# A minibinder for Veg protein

The target is Veg, a protein from bacteria of the phylum Bacillota. Its binding site combines strands, their adjoining loops and nearby helical surface. A 91-residue minibinder meets this site with two helices and an N-terminal loop.

Target sequence: MTANGRICGKIGIFWGEKGKNRGMIRQNHDIASVKRTIADYFRSKVDVTVDLGRNKVLSYRGELSGVYPALFTVRPDDDRFLGKTSYSYAEVLCGSVKVTPAQ

Starting binder: SNNMPGHSAKEVIRTLKTSMRATISPLENGGSIKLAKETIKSVIETLELVAAADDDSRDKAEKAIKVLKQAVQSNDADKIIKLLRKAIDIL

Backbone model:
Amino acid sequence: MTANGRICGKIGIFWGEKGKNRGMIRQNHDIASVKRTIADYFRSKVDVTVDLGRNKVLSYRGELSGVYPALFTVRPDDDRFLGKTSYSYAEVLCGSVKVTPAQ
Amino acid sequence: SNNMPGHSAKEVIRTLKTSMRATISPLENGGSIKLAKETIKSVIETLELVAAADDDSRDKAEKAIKVLKQAVQSNDADKIIKLLRKAIDIL
Repeated sequence: MTANGRICGKIGIFWGEKGKNRGMIRQNHDIASVKRTIADYFRSKVDVTVDLGRNKVLSYRGELSGVYPALFTVRPDDDRFLGKTSYSYAEVLCGSVKVTPAQ
Repeated sequence: SNNMPGHSAKEVIRTLKTSMRATISPLENGGSIKLAKETIKSVIETLELVAAADDDSRDKAEKAIKVLKQAVQSNDADKIIKLLRKAIDIL
């Protein structure tokens, strides 16, 4: 059994906000759609929320610093942040990692 | 120019293993071999960046790439799953 313990079962839908992005946004995204959304955030400030399991959630703000074929990276605003800062697109697809534009 | 600034090869490899594990489950359930191969190709490309950026990981990354290239050439889901697991074990 892997650390995540399950097949991705739920998709985060926070990108499909009403109003400015009216039209059908794929609410049940695939990897390609997640990658395109993440690529739009390149070099932008984002808020990252990571489900660590056992009712633990880690949130931080950073810059989306790298977009790569299989994963992306975030540079935390706080240089002393020591947590994991690279994520697969599958982790976003299944909802283990949530990435939203910072305000 | 650093391909993965501010991130250790170990962390990137851990993230790549997560991506590979997420590919196995759909294949076990009759999912698309074509989509699995697309993900495997992305993992190969990212491992090539790891091998270029980090000497300590280079040998393992290159060995995993060879195995994953065999997976891309197969049309047998069971064989692709075995090769994905082998690549995970190497890394």

All structures and effects described here come from computation, and none is measured by experiment. Each variant is compared with the parent sequence, the best design so far, and its replacements carry forward only where stated. Target residues are marked as such; all others belong to the binder.

## The target's strands and the binder's N-terminal end

Problem: Does serine in place of Glu11, in helix 1, bring about stronger binding than that of the parent sequence?

Solution: No, predicted binding weakens greatly. Glutamate lies against target Lys84 and Ser86 and hydrogen-bonds to the backbone of target Thr85 and Ser86. Serine keeps only a bond to target Ser86, and His7 loses hold of target Thr85. The new side chain is probably too short.

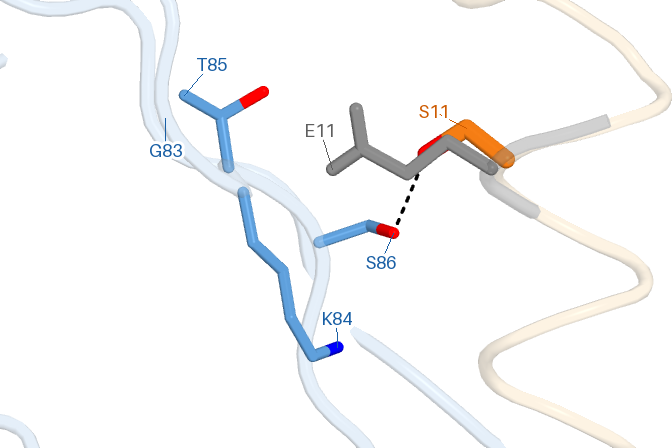
Serine (orange) in place of Glu11 (gray), with target Lys84, Thr85 and Ser86 (blue). Here and below, any dashes link polar atoms that lie close in one sampled model; the discussion ignores those that don't recur across predictions.

Problem: Is the variant with alanine in place of Glu11 a stronger binder than the parent sequence?

Solution: No, it is predicted to be much weaker. Alanine bonds to target Ser86 only through its own backbone. A methyl group apparently cannot span the gap that glutamate fills.

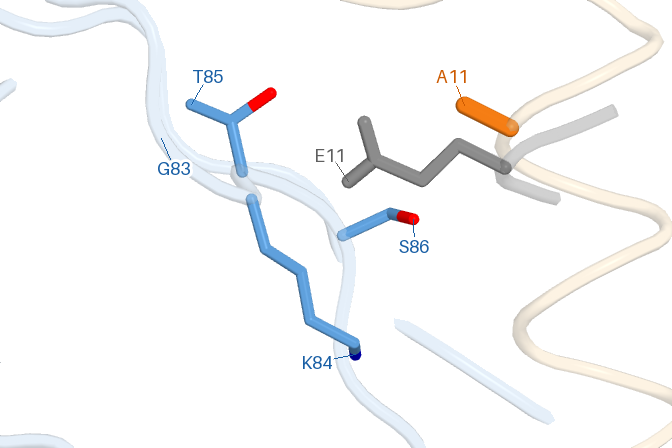
Alanine in place of Glu11, beside target Lys84, Thr85 and Ser86.

Problem: With isoleucine in place of Met4 and tyrosine in place of Thr18, is binding tightened or loosened?

Solution: Greatly loosened, by the look of the prediction. In the parent, Met4 in the loop touches target Tyr68, and Thr18 in helix 1 touches target Glu91. The variant cannot be placed reliably on the target, so no new contacts explain the loss.

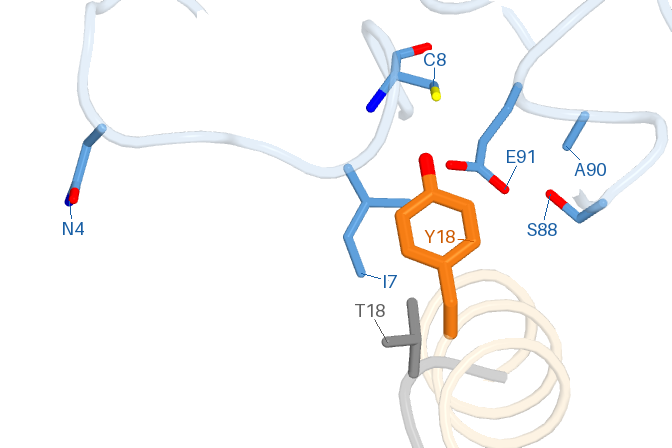
Tyrosine in place of Thr18, with target Ser88, Ala90 and Glu91.

Problem: Do isoleucine in place of Met4 and tryptophan in place of Arg14 bring about stronger binding?

Solution: No; computed binding roughly matches the parent's. Isoleucine keeps the contact with target Tyr68, and tryptophan rests on target Lys84, which arginine only grazes. Since Ile4 is tolerated here, suspicion in the previous variant falls on the bulky Tyr18.

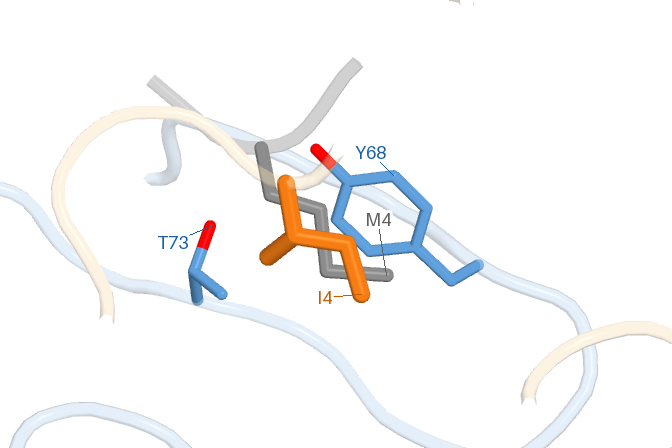
Isoleucine in place of Met4, near target Tyr68 and Thr73.

Problem: Is the variant with glutamine in place of Glu11 a stronger binder?

Solution: No, it is modelled as weaker. Glutamine still reaches the target backbone, now including Gly83, but His7 loses its contact with target Thr73 and its hydrogen bonds to target Thr85. Keeping glutamate's length may explain why this costs less than serine or alanine.

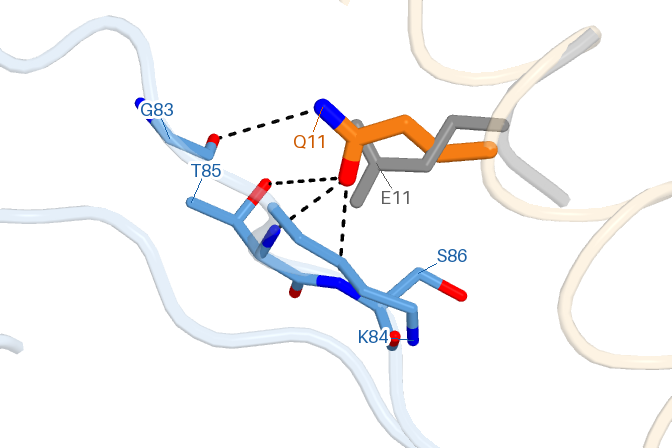
Glutamine in place of Glu11, beside target Gly83, Thr85 and Ser86.

## The target's helices and the ends of the site

Problem: With leucine in place of Thr39, in helix 2, is binding tightened or loosened?

Solution: Tightened, according to the prediction. Threonine has no lasting contact, whereas leucine meets target Trp15, Ile31, Ala90 and Leu93. The binder shifts, bringing Ala22, Pro26 and Leu35 onto the target while Glu11 loses its bonds to the target backbone. Burying this nonpolar patch probably outweighs that loss. Leu39 joins the parent sequence.

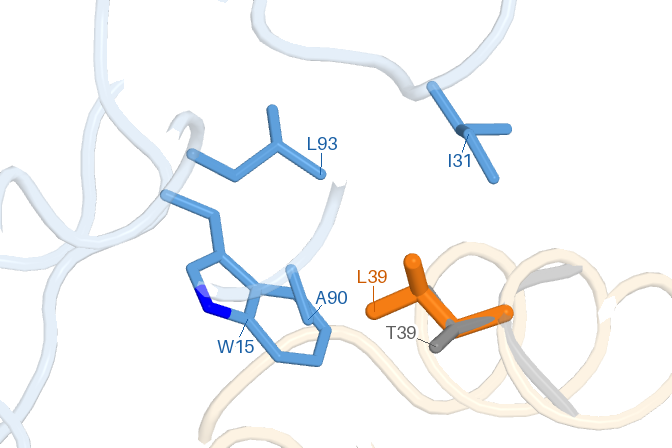
Leucine in place of Thr39, with the old binder laid onto the new pose, among target Trp15, Ile31, Ala90 and Leu93.

Problem: Do valine in place of His7 and isoleucine in place of Pro26 bring about stronger binding?

Solution: Yes, stronger binding is predicted. In the loop, valine keeps histidine's contact with target Thr73 but leaves target Thr85 and Ser86, where Glu11 gains hydrogen bonds. In helix 1, position 26 trades target Trp15 for target Cys8 and Cys94, while Leu35 and Leu39 lose some packing. Isoleucine may also suit the helix better than proline, but either replacement could be responsible. Both carry forward.

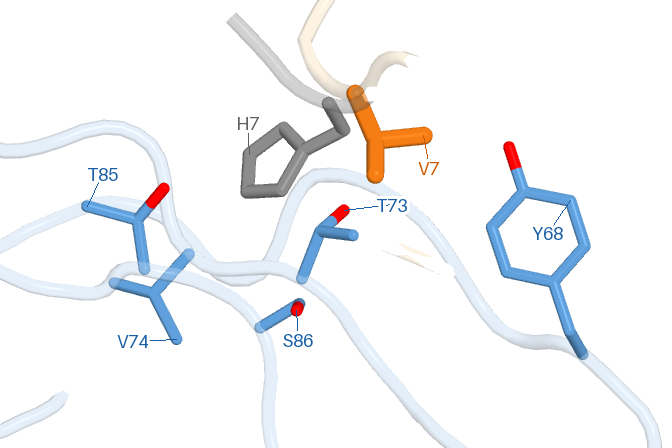
Valine in place of His7, near target Thr73, Thr85 and Ser86.

## The middle of the two binder helices

Problem: Is the variant with aspartate in place of Ser42 a stronger binder than the parent sequence?

Solution: No, it is computed to be about equivalent. Serine, in helix 2, touches target Ala70; aspartate adds target Pro69 and a salt bridge to target Lys35. The cost of stripping water from the charges may cancel their attraction.

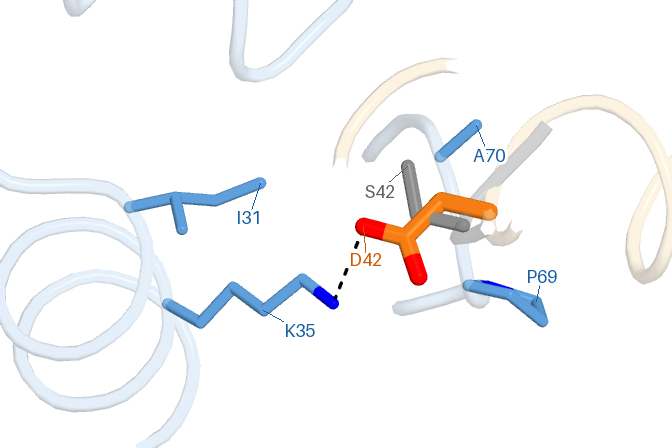
Aspartate in place of Ser42, with target Lys35, Pro69 and Ala70.

Problem: With aspartate in place of both Ser1 and Ser19, is binding tightened or loosened?

Solution: Sharply loosened, in the model. Position 1 has no stable contact either way. In helix 1, Ser19 only brushes target Ser88 and Ala90, while aspartate presses against them. A partly buried charge without a partner is a plausible cause, though the pair of replacements leaves it unproven.

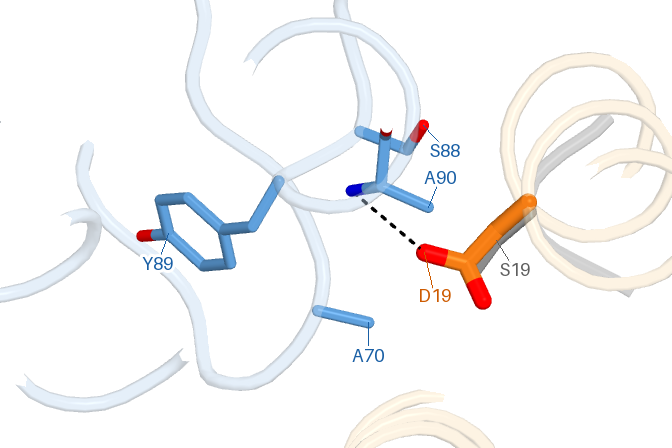
Aspartate in place of Ser19, facing target Ser88 and Ala90.

Problem: Does glutamine in place of Glu38, in helix 2, bring about stronger binding?

Solution: No; predicted binding stays near the parent's. Both side chains lean on target Ile31, so the charge seems unimportant. Glu11 loses a hydrogen bond to target Thr85 at no evident cost.

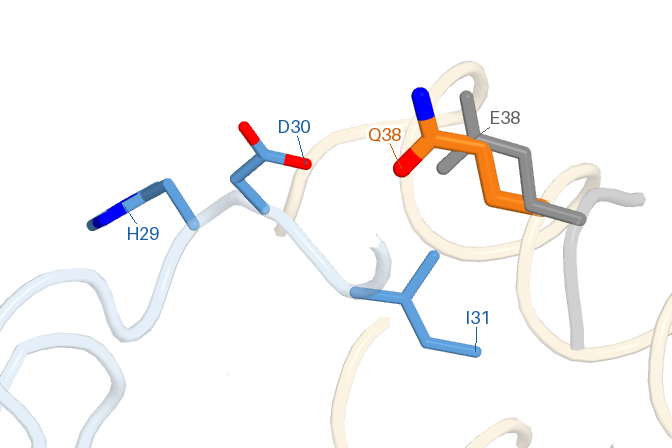
Glutamine in place of Glu38, near target His29, Asp30 and Ile31.

Problem: Is the variant with isoleucine in place of Thr18 and asparagine in place of Ser19 a stronger binder?

Solution: No, it is expected to be far weaker. Isoleucine preserves the contact with target Glu91, asparagine presses on target Ser88, and Glu11 loses a bond to target Thr85. Asparagine is neutral, so position 19 may simply lack room, although Ile18 could share the blame.

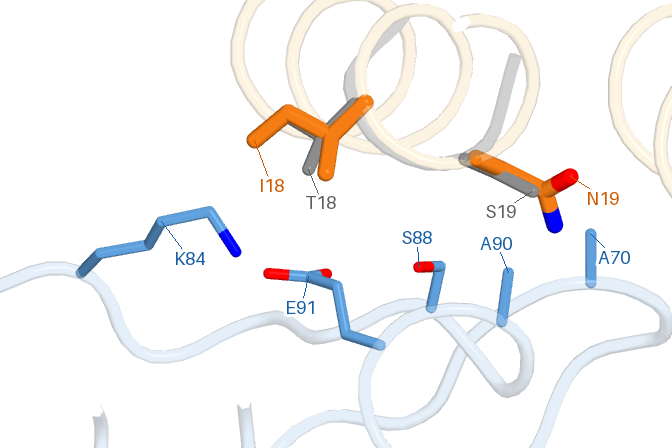
Isoleucine in place of Thr18 and asparagine in place of Ser19, with target Ser88, Ala90 and Glu91.

## The edge of the target strand

Problem: With asparagine in place of Gly6 and tryptophan in place of Glu11, is binding tightened or loosened?

Solution: Loosened, the calculation suggests. Asparagine skims target Tyr68, where glycine has no steady contact. Tryptophan forfeits glutamate's hydrogen bonds to target Thr85 and Ser86 without settling anywhere, and Val7 leaves target Thr73. The rigid ring probably fits this edge poorly.

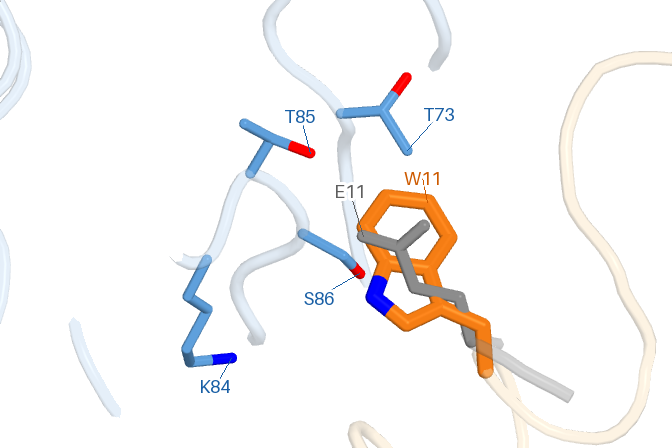
Tryptophan in place of Glu11, with target Thr73, Thr85 and Ser86.

Problem: Does methionine in place of Glu11 bring about stronger binding?

Solution: No; modelled binding is about the same. Methionine gives up glutamate's hydrogen bonds but still lies against target Ser86 as the binder shifts. In this parent, at least, a long, flexible side chain seems able to do without them.

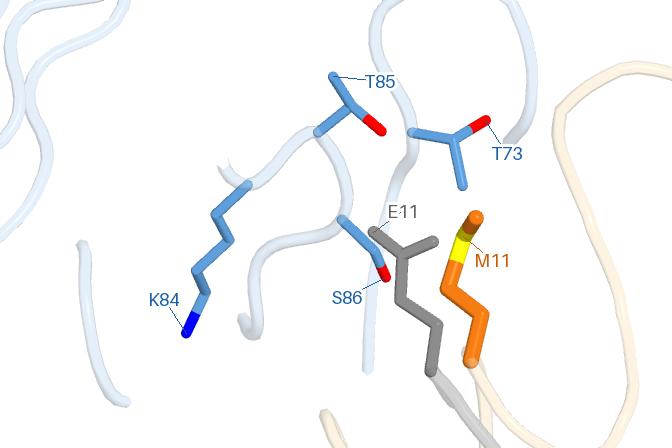
Methionine in place of Glu11, beside target Thr85 and Ser86.

## The faces of the binder helices

Problem: Is the variant with serine in place of Leu39 a stronger binder than the parent sequence?

Solution: No, it is predicted to be much weaker. Serine touches target Ile31 but no longer target Ala90, and a new contact between Leu35 and target Asp30 does not compensate. As with threonine, a small polar group probably covers this hydrophobic patch poorly.

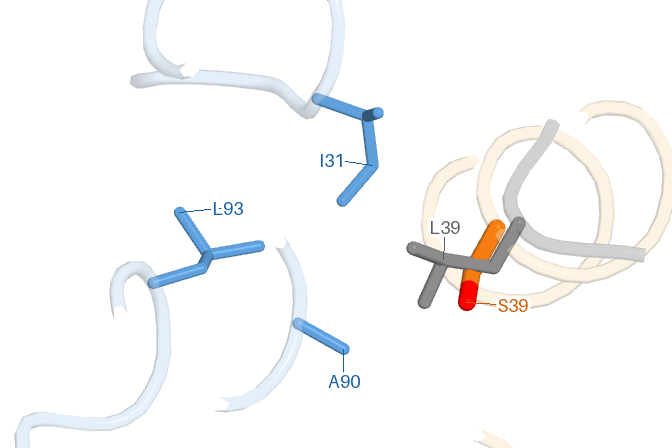
Serine in place of Leu39, facing target Ile31, Ala90 and Leu93.

Problem: With asparagine in place of Ser19 and methionine in place of Leu39, is binding tightened or loosened?

Solution: Loosened, by the look of the model. Asparagine again meets target Ser88, while methionine loses target Ile31 and hardly reaches target Ala90. The binder shifts, gaining contacts through Leu35, Ser42 and Thr46 but losing others through Ile26, Glu38 and Leu49. The two replacements' effects cannot be separated.

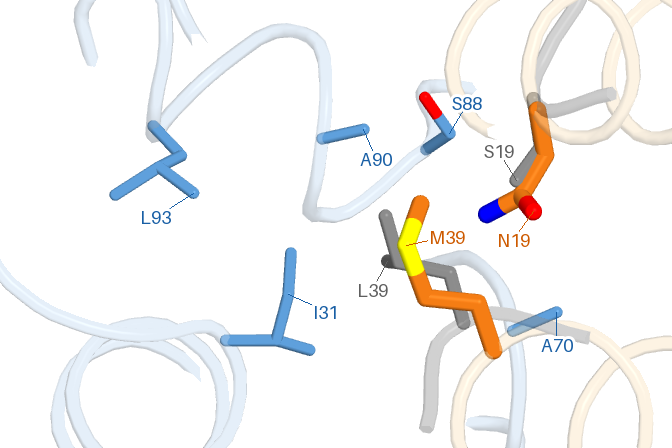
Methionine in place of Leu39 and asparagine in place of Ser19, with target Ile31, Ser88 and Ala90.

Problem: Do methionine in place of Val12 and histidine in place of Glu38 bring about stronger binding?

Solution: No; computed binding is close to the parent's. Methionine keeps valine's contact with target Leu71 and adds target Tyr68, while histidine stays on target Ile31. Ser42 gains hydrogen bonds and Glu11 loses a bond to target Ser86, so the changes may balance.

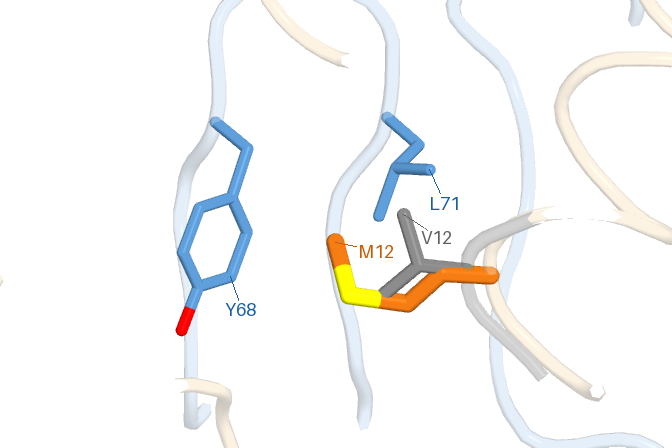
Methionine in place of Val12, beside target Tyr68 and Leu71.

Problem: Is the variant with isoleucine in place of Ala22 and aspartate in place of Ser42 a stronger binder?

Solution: Yes, it is predicted to be stronger. In helix 1, alanine reaches only target Ala90; isoleucine also covers target Glu91 and Cys94, though Ser25 and Ile26 lose contacts with the target's cysteines. Aspartate again pairs with target Lys35. Since Asp42 alone changes little, the fuller packing of Ile22 probably supplies the gain, perhaps with help from the salt bridge. Both enter the parent sequence.

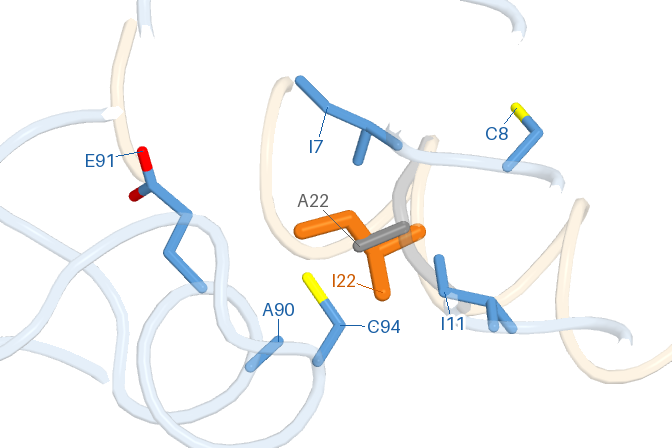
Isoleucine in place of Ala22, with target Ala90, Glu91 and Cys94.

Problem: With tryptophan in place of Glu38, is binding tightened or loosened?

Solution: Seemingly neither, in the prediction. Tryptophan keeps target Ile31 and adds target Ala32. Glutamine and histidine are also tolerated here, which suggests a rim position where extra bulk earns little.

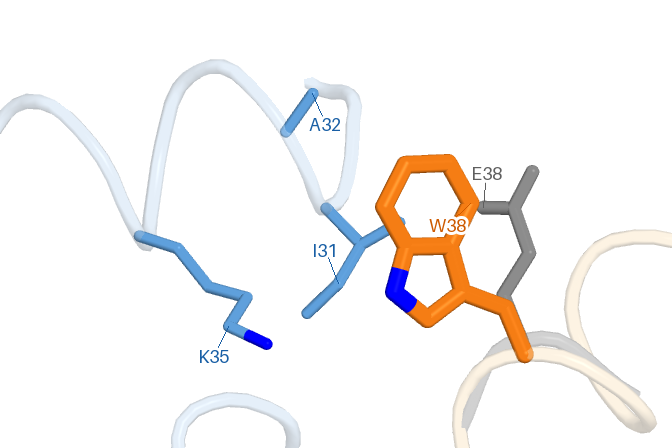
Tryptophan in place of Glu38, near target Ile31, Ala32 and Lys35.

Problem: Does isoleucine in place of Leu49, in helix 2, bring about stronger binding?

Solution: No; expected binding about matches the parent's. Both isomers rest on target Pro69, a nonpolar contact that appears indifferent to where the side chain branches.

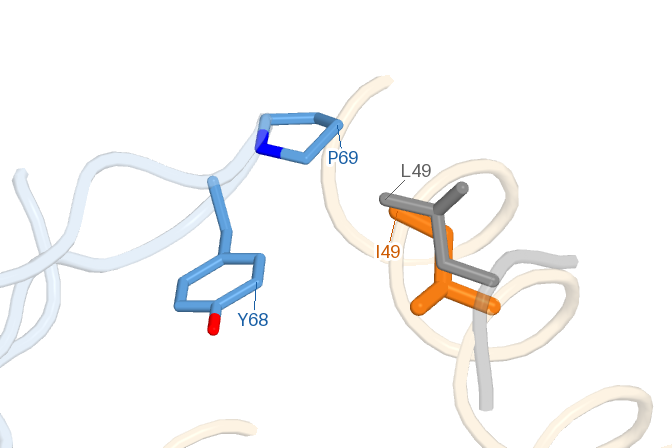
Isoleucine in place of Leu49, beside target Tyr68 and Pro69.

## The whole interface

The best design carries Val7, Ile22, Ile26, Leu39 and Asp42. Its complex is modelled with confidence, and it is predicted to bind far more strongly than the starting binder.

Final sequence: SNNMPGVSAKEVIRTLKTSMRITISILENGGSIKLAKELIKDVIETLELVAAADDDSRDKAEKAIKVLKQAVQSNDADKIIKLLRKAIDIL

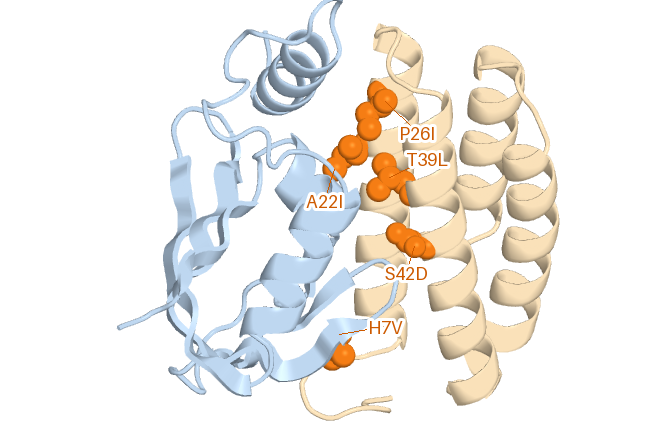
The final complex, with the target pale blue, the binder pale orange and side chains that differ from the start as orange spheres.

The predictions favor branched, nonpolar side chains against the target's helices. The clearest case is leucine at position 39, on target Ile31 and Ala90, followed by isoleucine at 22, on target Ala90, Glu91 and Cys94. Val7 and Ile26 are supported only as a pair.

Beside target Thr85 and Ser86, they favor a long, flexible residue at position 11: glutamate, or methionine in the parent where it is tried, though glutamine falls short. Thr15 and Thr46 supply further hydrogen bonds and join Leu16 around target Leu71, but no variant tests them. Position 38 accepts varied side chains, 42 takes serine or aspartate, and 49 takes leucine or isoleucine.

The predictions argue against short residues at 11 and small polar ones at 39. Less certainly, because these come with other replacements, they disfavor tryptophan at 11, tyrosine at 18, and aspartate or asparagine at 19, where serine is the safer choice.